At the center of this site is a phenylalanine with arginines close by along the same helix: a greasy, aromatic surface set among positive charges. A binder has to satisfy both kinds of chemistry at once. The target is cytochrome c oxidase assembly factor 5 from Galdieria, and the sequence used may be only one domain of it.

Target sequence: MGKSCKGLFDELVRCLSNSDCVKNHPDRKTALKDCAKSNGSDVSDYCKGVRDSYYKCRRAAFDMRKRISGVPGY

The binder is a small helical protein of 87 residues.

Starting binder sequence: SVEDIIKEYQEFLDILKEKIDLFESLEELEKIMDDYLDYLEKNNPEFKFLSDEQKDQFIDMIDDVLLKFAQKLKEKALKKKKKKKNN

Here is the predicted structure of the unmutated complex.
Amino acid sequence: MGKSCKGLFDELVRCLSNSDCVKNHPDRKTALKDCAKSNGSDVSDYCKGVRDSYYKCRRAAFDMRKRISGVPGY
Amino acid sequence: SVEDIIKEYQEFLDILKEKIDLFESLEELEKIMDDYLDYLEKNNPEFKFLSDEQKDQFIDMIDDVLLKFAQKLKEKALKKKKKKKNN
């Protein structure tokens, strides 16, 4: 499991769940995914920072796939 | 085209979201989504040259699935139906 993104994902779910965006969201099934995309004040600056760190981690993992399976080109 | 690849992946992910109850862990979902990305890469050479924005689109689509699964896990925890508690 050792990829560090899981800790950031867990914290993202936690901070979103405590946000006004999720608490006031009309549809419980889509609350987390819709609020993860919010740029408004209904999600805290802290939680937006967690989202940014998580996204950065996910992006690094996405790029790493190609390096591991890349052609030994030289 | 890259737009066609994005649309195909979204359709696949929509199926995973419909069947979200069949999965027990994030690792299962991630493996399935990664395997489909491997398939897309093999069949579409332009996948190697995705822009930063296009990569962000794929990650956002994947996160929608992961967040839906996280919502499911929260609801299970509230009902005390987590199997790990009493095993």

Everything that follows, structures and outcomes alike, is computed rather than measured, and may be mistaken.

The central phenylalanine is target Phe62. In the starting model, binder Leu37, Phe47, Leu50, Lys55, Phe58 and Ile59 all touch it. Around it, binder acids face target bases: Glu30 and Asp63 pair with Arg58, Asp52 and Asp56 with Arg59, and Asp38 with Arg65. Farther along binder helix 4, Leu66, Leu67 and Ala70 cover a second greasy patch around target Phe9. The starting design is the first baseline, and each round is compared with the best design so far.

Consider first Ala70→Ile. Ala70 sits on helix 4 against target Phe9 and Val13. What does a larger greasy side chain do here? It comes out behind in the prediction, so Ala70 stays. Ile70 keeps both contacts and adds Leu32, while neighboring Asp64 trades its salt bridge with Lys37 for one with Lys33. The contacts alone don't explain the drop; one inference is that the bulkier side chain fits less comfortably where a small one sat.

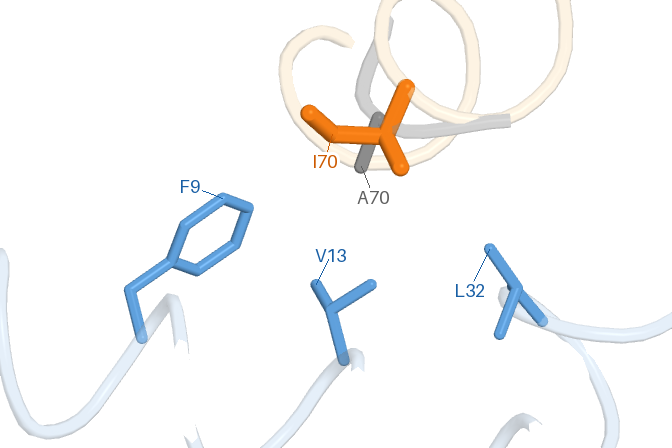
Close-up of Ala70→Ile, with the old side chain in gray, the new one in orange and target residues Phe9, Val13 and Leu32 in blue. Throughout, dashed lines are the polar contacts of just the one model drawn; the text counts only contacts that most of the models share.

Next, Phe47→Trp + Asp63→Gln. Phe47, on helix 3, touches target Phe62 and Lys66; Asp63, on helix 4, hydrogen-bonds to Tyr54 and forms a salt bridge with Arg58. How does the pair fare? Predicted binding is essentially unchanged, and the baseline stands. Trp47 still meets Phe62 but leaves Lys66, Gln63 touches only Tyr54, and binder Glu41 loses its salt bridge with Lys66. Losing charge pairs without a visible penalty suggests that they add little here, or that something unseen compensates.

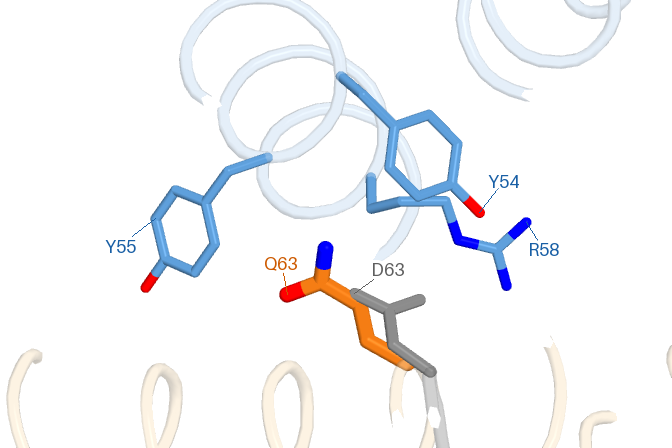
Close-up of Asp63→Gln beside target residues Tyr54, Tyr55 and Arg58.

Now take Asp60→Asn + Asp63→Ser. Asp60 lies at the edge of the interface, only just reaching target Lys37, while Asp63 has the Tyr54 and Arg58 contacts already described. Is the binder better or worse with two fewer negative charges? It comes out ahead in the prediction, and both substitutions enter the baseline. Asn60 now grazes Tyr55, and Ser63 rests against Tyr55. The listed contacts actually shrink: the Arg58 bridge from position 63 goes, as do Glu41's bridge to Lys66 and Asp56's contact with Tyr55. The contacts therefore don't explain the gain, and nothing separates the two substitutions.

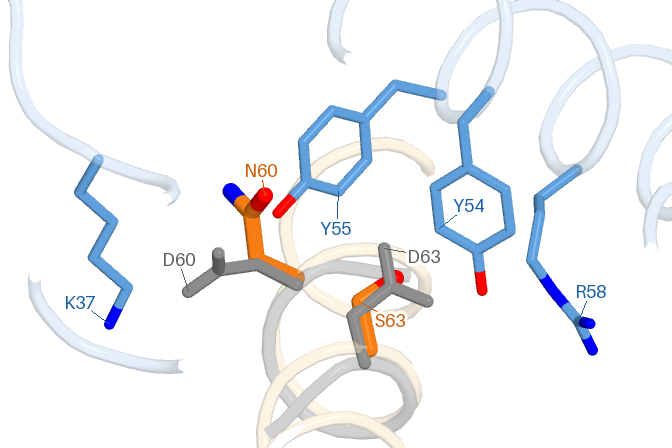
Close-up of Asp63→Ser and Asp60→Asn with target residues Lys37, Tyr54, Tyr55 and Arg58.

What of Asp34→Tyr + Ile62→Trp + Leu67→Asp? Asp34, on helix 2, has no lasting contact in this baseline; Ile62 lightly meets target Arg58; Leu67 is buried against Phe9, Leu32 and Lys33. The triple variant scores far below the baseline and is dropped. The model no longer places the binder reliably, so no new contacts can be read. A charged aspartate in place of a leucine among greasy neighbors is a plausible cause, though the other two changes share the blame.

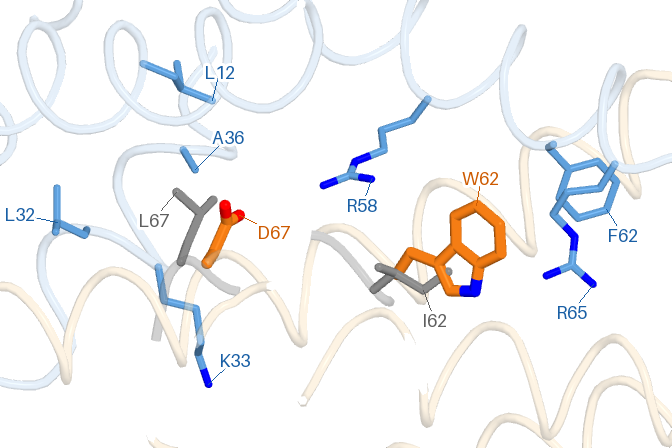
Close-up of Leu67→Asp and Ile62→Trp with target residues Leu12, Leu32, Lys33, Ala36, Arg58, Phe62 and Arg65.

Turn to Asp38→Asn + Ser63→Lys. Asp38, on helix 2, forms a salt bridge with target Arg65, and Ser63 touches Tyr55. Can this face give up one negative charge and take on a positive one? Computed binding goes down sharply, and the baseline is kept. Again the binder has no dependable placement, so the new contacts are unknown. Both changes make the binder more positive against a target face rich in arginine and lysine, and repulsion is a reasonable inference; the round can't say which change matters more.

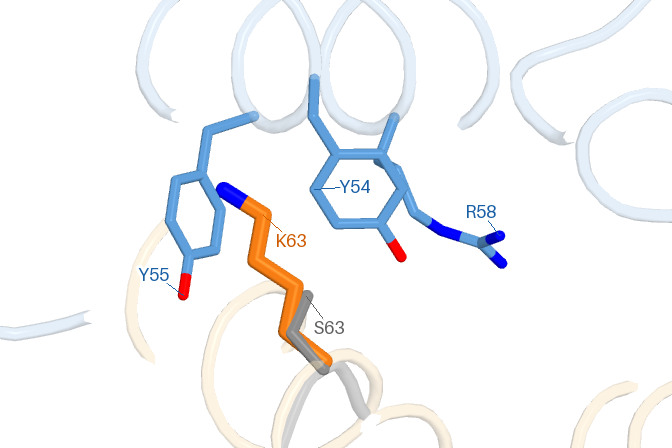
Close-up of Ser63→Lys, with the variant laid onto the earlier design's pose, near target residues Tyr54, Tyr55 and Arg58.

The next pair is Glu41→Phe + Leu67→Ala. In the current baseline Glu41, on helix 2, bridges to target Arg65, and Leu67 fills its place by Phe9, Leu32 and Lys33. What follows from swapping an acid for an aromatic and a leucine for a much smaller residue? Predicted affinity falls a long way, and neither is adopted. No trustworthy placement comes out of the model. Alanine would cover less of the greasy patch and phenylalanine can't pair with an arginine's charge, so either could contribute.

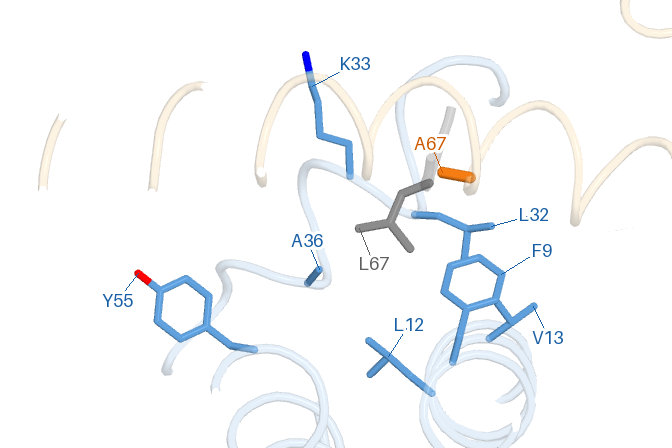
Close-up of Leu67→Ala with target residues Phe9, Leu12, Val13, Leu32, Lys33, Ala36 and Tyr55.

Suppose instead that two tryptophans go onto helix 4: Asp64→Trp + Lys74→Trp. Asp64 touches target Lys33 and forms a salt bridge with Lys37; Lys74 hydrogen-bonds to Ser17. The result lies far behind the baseline in the prediction, so both original residues remain. Trp64 still touches Lys33 and Trp74 still touches Ser17, but the salt bridge and the hydrogen bond are gone, along with Ser63's contact with Tyr55. The likely reason is that aromatic bulk doesn't replace those polar links, though the two positions can't be told apart.

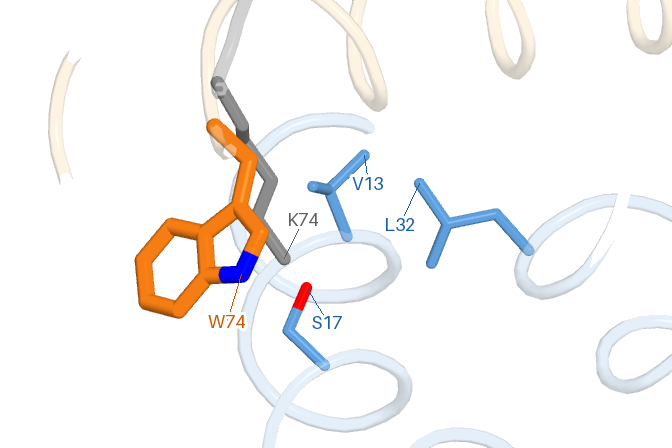
Close-up of Lys74→Trp with target residues Val13, Ser17 and Leu32.

Asp38 returns, this time alone, as Asp38→Thr. Its salt bridge with target Arg65 is at stake. Does a small, uncharged polar residue suffice? Predicted binding is about unchanged, and the baseline keeps its aspartate. Thr38 hydrogen-bonds to Arg65, and binder Asp34 now forms a salt bridge with that same arginine. It seems likely that these contacts together make up for the lost charge.

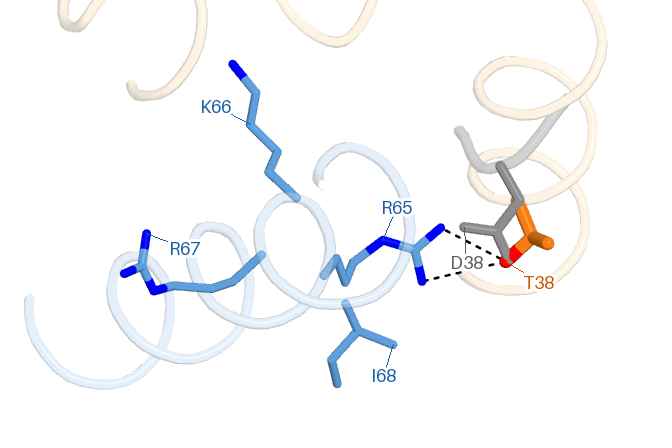
Close-up of Asp38→Thr with target residues Arg65, Lys66, Arg67 and Ile68.

Then comes Lys55→Glu + Leu66→Phe + Glu75→Asp, all on helix 4. Lys55 lies along target Arg59 and Phe62 and bridges to Asp63, despite being near Arg59's like charge. Leu66 touches Phe9, and Glu75 bridges to Arg28. What becomes of the interface? The variant scores far below the baseline and is set aside. The binder is modelled in a different pose: Glu55 meets Arg65 and Ile68, Phe66 meets Lys56 and Cys57, and Asp75 has no lasting contact. Reversing the charge at 55 removes the partner for Asp63, one possible reason among three changes.

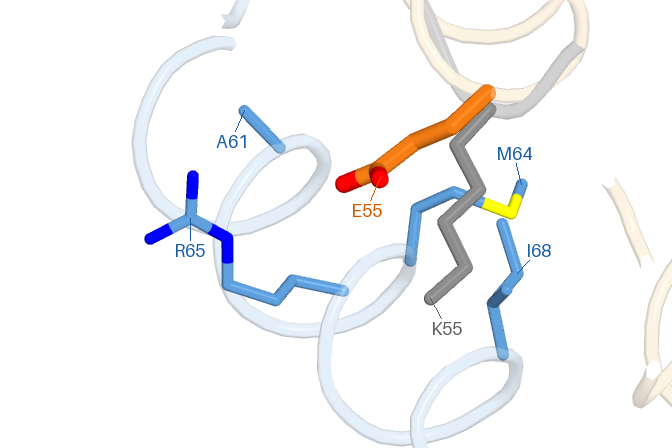
Close-up of Lys55→Glu, with the old binder laid onto the new pose, near target residues Ala61, Met64, Arg65 and Ile68.

Another helix 4 trio is Ile62→Val + Asp64→Leu + Leu67→Gln. Ile62 only brushes target Arg58, Asp64 bridges to Lys37 and touches Lys33, and Leu67 meets Phe9, Leu32 and Lys33. Can the polar and greasy roles at 64 and 67 be exchanged? In the prediction, this comes out far behind, and the baseline holds. The model gives no reliable placement to read contacts from. The probable trouble is chemical mismatch, with a greasy residue beside lysines and a polar one beside Phe9, but the substitutions aren't separated.

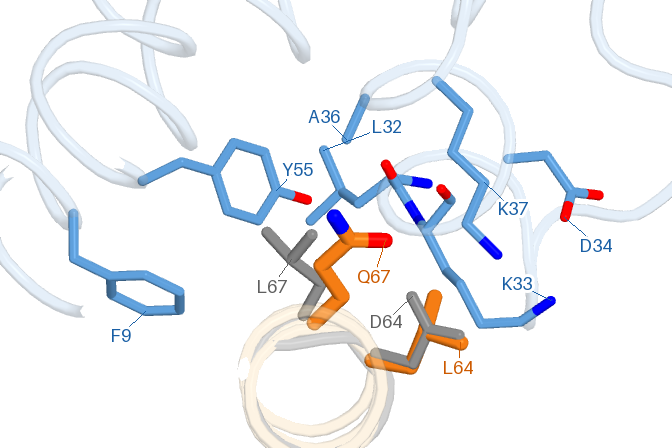
Close-up of Leu67→Gln and Asp64→Leu, with the variant laid onto the earlier design's pose, near target residues Phe9, Leu32, Lys33, Asp34, Ala36, Lys37 and Tyr55.

How much does the ring at position 58 matter? The substitution is Phe58→Val, on helix 4, where the phenylalanine lies against target Phe62. Computed binding goes neither up nor down appreciably, and Phe58 is retained. Val58 still touches Phe62, although binder Phe47 no longer does. A smaller greasy residue appears to be enough here, presumably because other greasy side chains also cover Phe62.

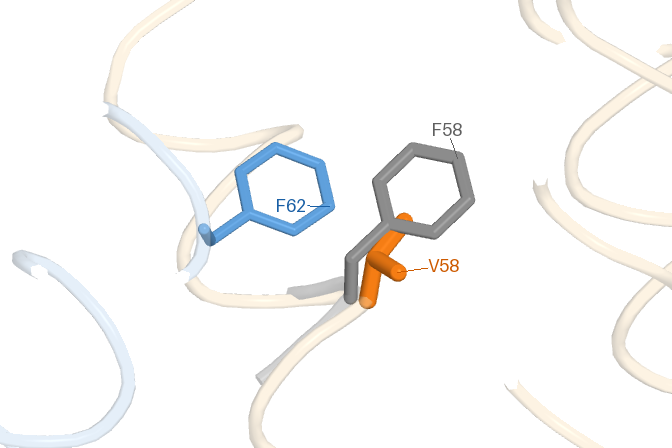
Close-up of Phe58→Val with target residue Phe62.

Consider Lys17→Gln + Ile59→Val + Ile62→Gln. Lys17, on helix 1, has no lasting target contact. Ile59 sits amid Tyr55, Arg58, Arg59 and Phe62, and Ile62 lightly meets Arg58. Where does the trio land? Predicted binding is improved, and all three join the baseline. Val59 gives up Tyr55 but keeps the other three contacts; Gln62 hydrogen-bonds to Arg58; Gln17 still touches nothing. Elsewhere, Asp52's backbone gains a hydrogen bond to Arg59, Lys68 reaches Lys33, and Ala70 loses Val13. A polar side chain suits the neighborhood of an arginine better than isoleucine does, which may help, but the gain belongs to the trio.

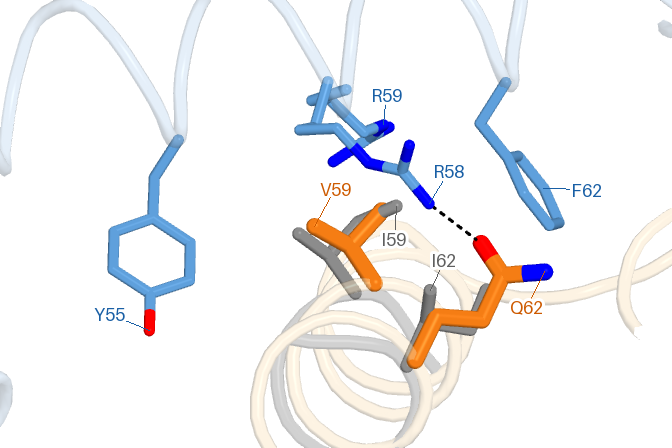
Close-up of Ile59→Val and Ile62→Gln with target residues Tyr55, Arg58, Arg59 and Phe62.

Would more aromatic surface help? Try Lys55→Phe + Leu67→Trp. Lys55 lies along target Arg59 and Phe62, with the like charges of Arg59 and Lys66 nearby; Leu67 touches Phe9, Leu32 and Lys33. Predicted affinity falls heavily, and the baseline is untouched. Yet contacts multiply: Phe55 adds Lys66, and Trp67 adds Leu12, Leu16 and Ala36. Among the losses are Phe47's backbone hydrogen bond to Lys66 and Gln71's contact with Arg28. The contacts don't account for so large a fall; strain from fitting tryptophan's bulk is only a guess.

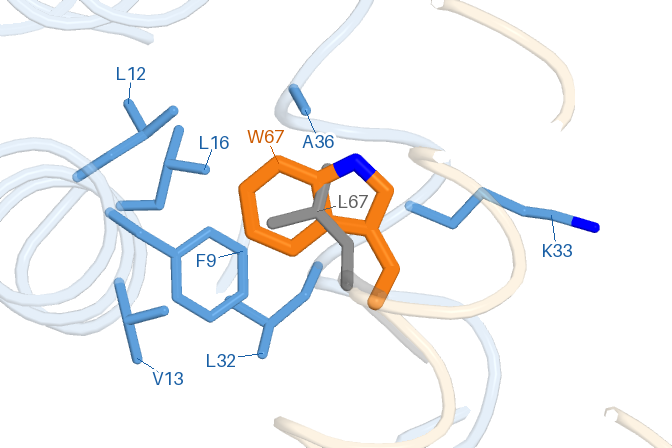
Close-up of Leu67→Trp with target residues Phe9, Leu12, Val13, Leu16, Leu32, Lys33 and Ala36.

Position 63 comes up again in Ser63→Asp + Gln71→Ser. Ser63 touches target Tyr55, and Gln71, farther along helix 4, touches Arg28, Lys29 and Leu32. Does restoring the acid while shortening the glutamine shift the balance? The variant scores level with the baseline, which stays as it was. Asp63 regains its hydrogen bond to Tyr54 and its salt bridge with Arg58. Ser71 hydrogen-bonds to the backbone of Arg28 and touches Lys29, but no longer reaches Leu32. Gains at one position may offset losses at the other; the pair can't show it.

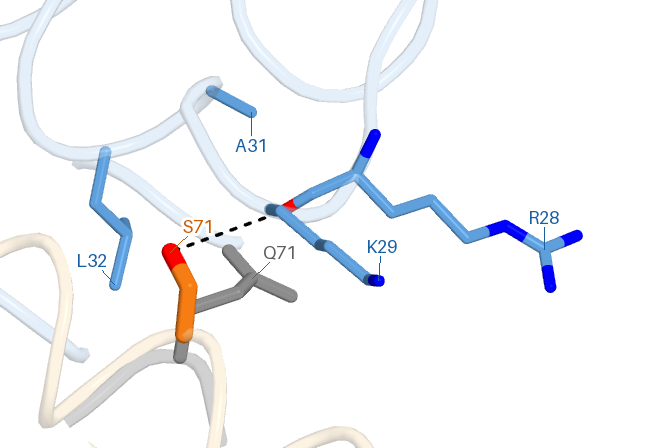
Close-up of Gln71→Ser with target residues Arg28, Lys29, Ala31 and Leu32.

Now a single substitution, Leu66→Arg. Leu66 is on helix 4 against target Phe9, with Arg58 in the vicinity. What happens when a positive charge replaces the leucine? It comes out ahead in the prediction, and Arg66 is carried forward. The new side chain still touches Phe9 and also meets Arg58, a like charge. Gln17 gains a hydrogen bond to Lys33, Gln71 one to the backbone of Leu32, and Ala70 recovers Val13; Gln62 loses its bond to Arg58, and the backbone bonds of Asp34 and Phe47 disappear. Arginine's long side chain can plausibly keep the greasy contact, but this doesn't explain why it beats leucine.

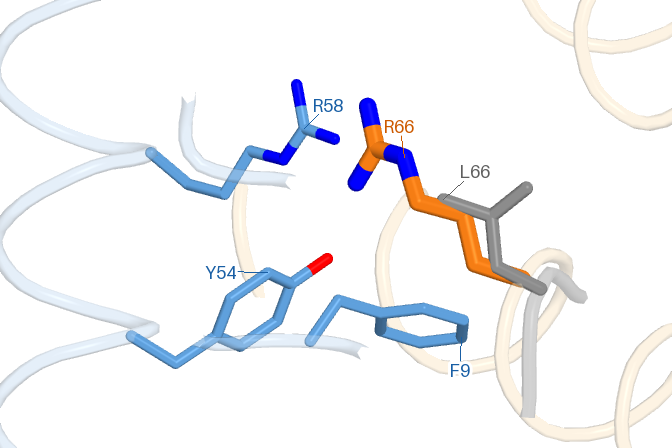
Close-up of Leu66→Arg with target residues Phe9, Tyr54 and Arg58.

The following round pairs Phe47→Tyr + Asp56→Leu. Phe47 has only a marginal contact with target Lys66, and Asp56, on helix 4, forms a salt bridge with Arg59. Which way does the prediction move? Predicted binding is reduced, and neither change is kept. Tyr47 touches Lys66 more fully and Leu56 still touches Arg59, but without a salt bridge, and Leu50 loses Phe62. Losing the charge pair with Arg59 is the likelier reason, though the round doesn't isolate it.

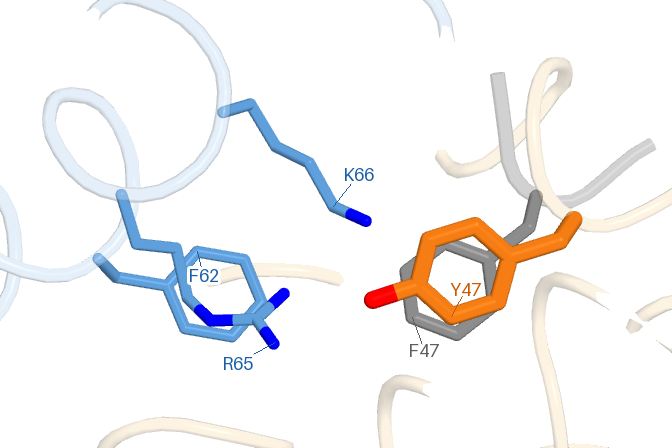
Close-up of Phe47→Tyr with target residues Phe62, Arg65 and Lys66.

Does the length of an acid matter opposite Arg59? In Asp52→Glu, the aspartate at the start of helix 4 begins with a salt bridge to that target arginine and a backbone hydrogen bond to it. Predicted binding is unchanged to any meaningful degree, and Asp52 remains. Glu52 keeps both contacts. The shared negative charge probably matters more than the extra length.

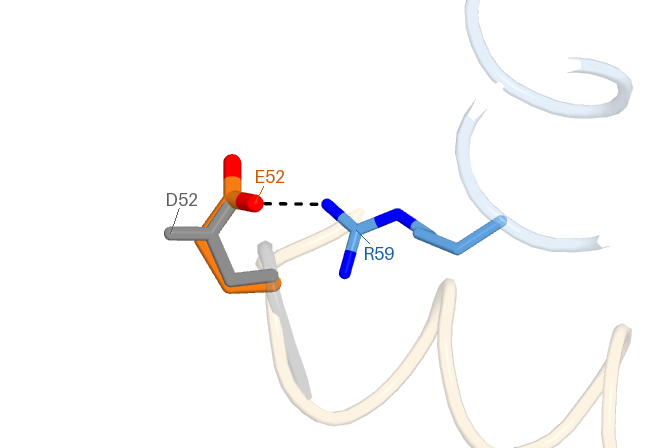
Close-up of Asp52→Glu with target residue Arg59.

Finally, Glu41→Asp + Leu50→Met + Lys68→Leu. Glu41 scarcely meets target Lys66, Leu50 touches Phe62 from its loop, and Lys68 lies at the fringe near Lys29 and Thr30. Do these modest exchanges help? The trio comes out behind in the prediction, leaving the baseline in place. Asp41 gains a salt bridge with Lys66, Met50 keeps Phe62, and Leu68 touches Thr30 and Lys33, while Gln17 loses its hydrogen bond to Lys33. That loss is the only visible cost, and it may not be the whole explanation.

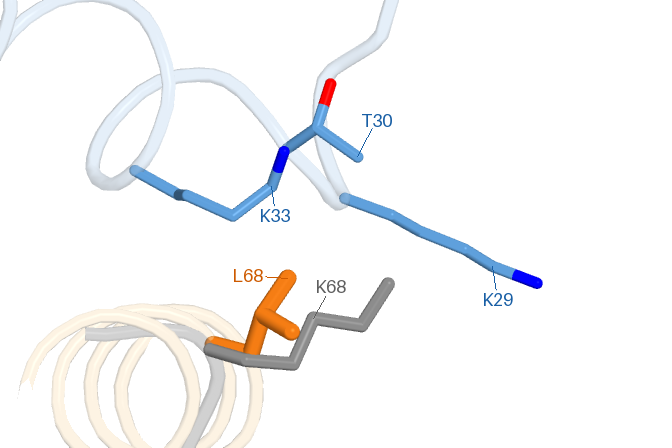
Close-up of Lys68→Leu with target residues Lys29, Thr30 and Lys33.

The best design overall is therefore the one carrying Lys17→Gln, Ile59→Val, Asp60→Asn, Ile62→Gln, Asp63→Ser and Leu66→Arg. It scores far above the starting design, and its predicted interface is confident.

Final binder sequence: SVEDIIKEYQEFLDILQEKIDLFESLEELEKIMDDYLDYLEKNNPEFKFLSDEQKDQFVNMQSDVRLKFAQKLKEKALKKKKKKKNN

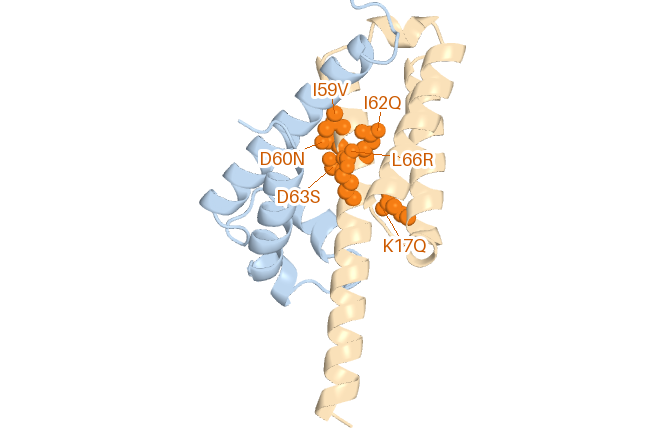
The whole final complex, with the target in pale blue, the binder in pale orange and the side chains that differ from the start shown as orange spheres.

What, then, does this target want from a binder? The predictions favor greasy side chains over Phe62, supplied by Leu37, Leu50, Phe58 and Val59; position 58 accepts valine as readily as phenylalanine. Over the Phe9 patch they favor leucine at 67 and a small alanine at 70. Aspartate, alanine, glutamine and tryptophan at 67 all appear in variants that fall far behind, though always with other substitutions, while isoleucine at 70 falls behind on its own.

Around the greasy center, acids suit the target's bases: Glu30 for Arg58, Asp52 and Asp56 for Arg59, Asp64 for Lys37 and Glu75 for Arg28. Either acid serves at 52. Not every charge is essential, since threonine replaces Asp38 at no clear cost, and position 63 does well with serine. Lysine at 63 is best avoided, with the caution that it was tried only beside another change. Nor is positive charge always unwelcome: Lys55 can pair with target Asp63, and Arg66 beats leucine on its own. Above all, the predictions warn against counting contacts as if each were a gain: extra aromatic bulk at 55 and 67 touches more of the target and still scores far below.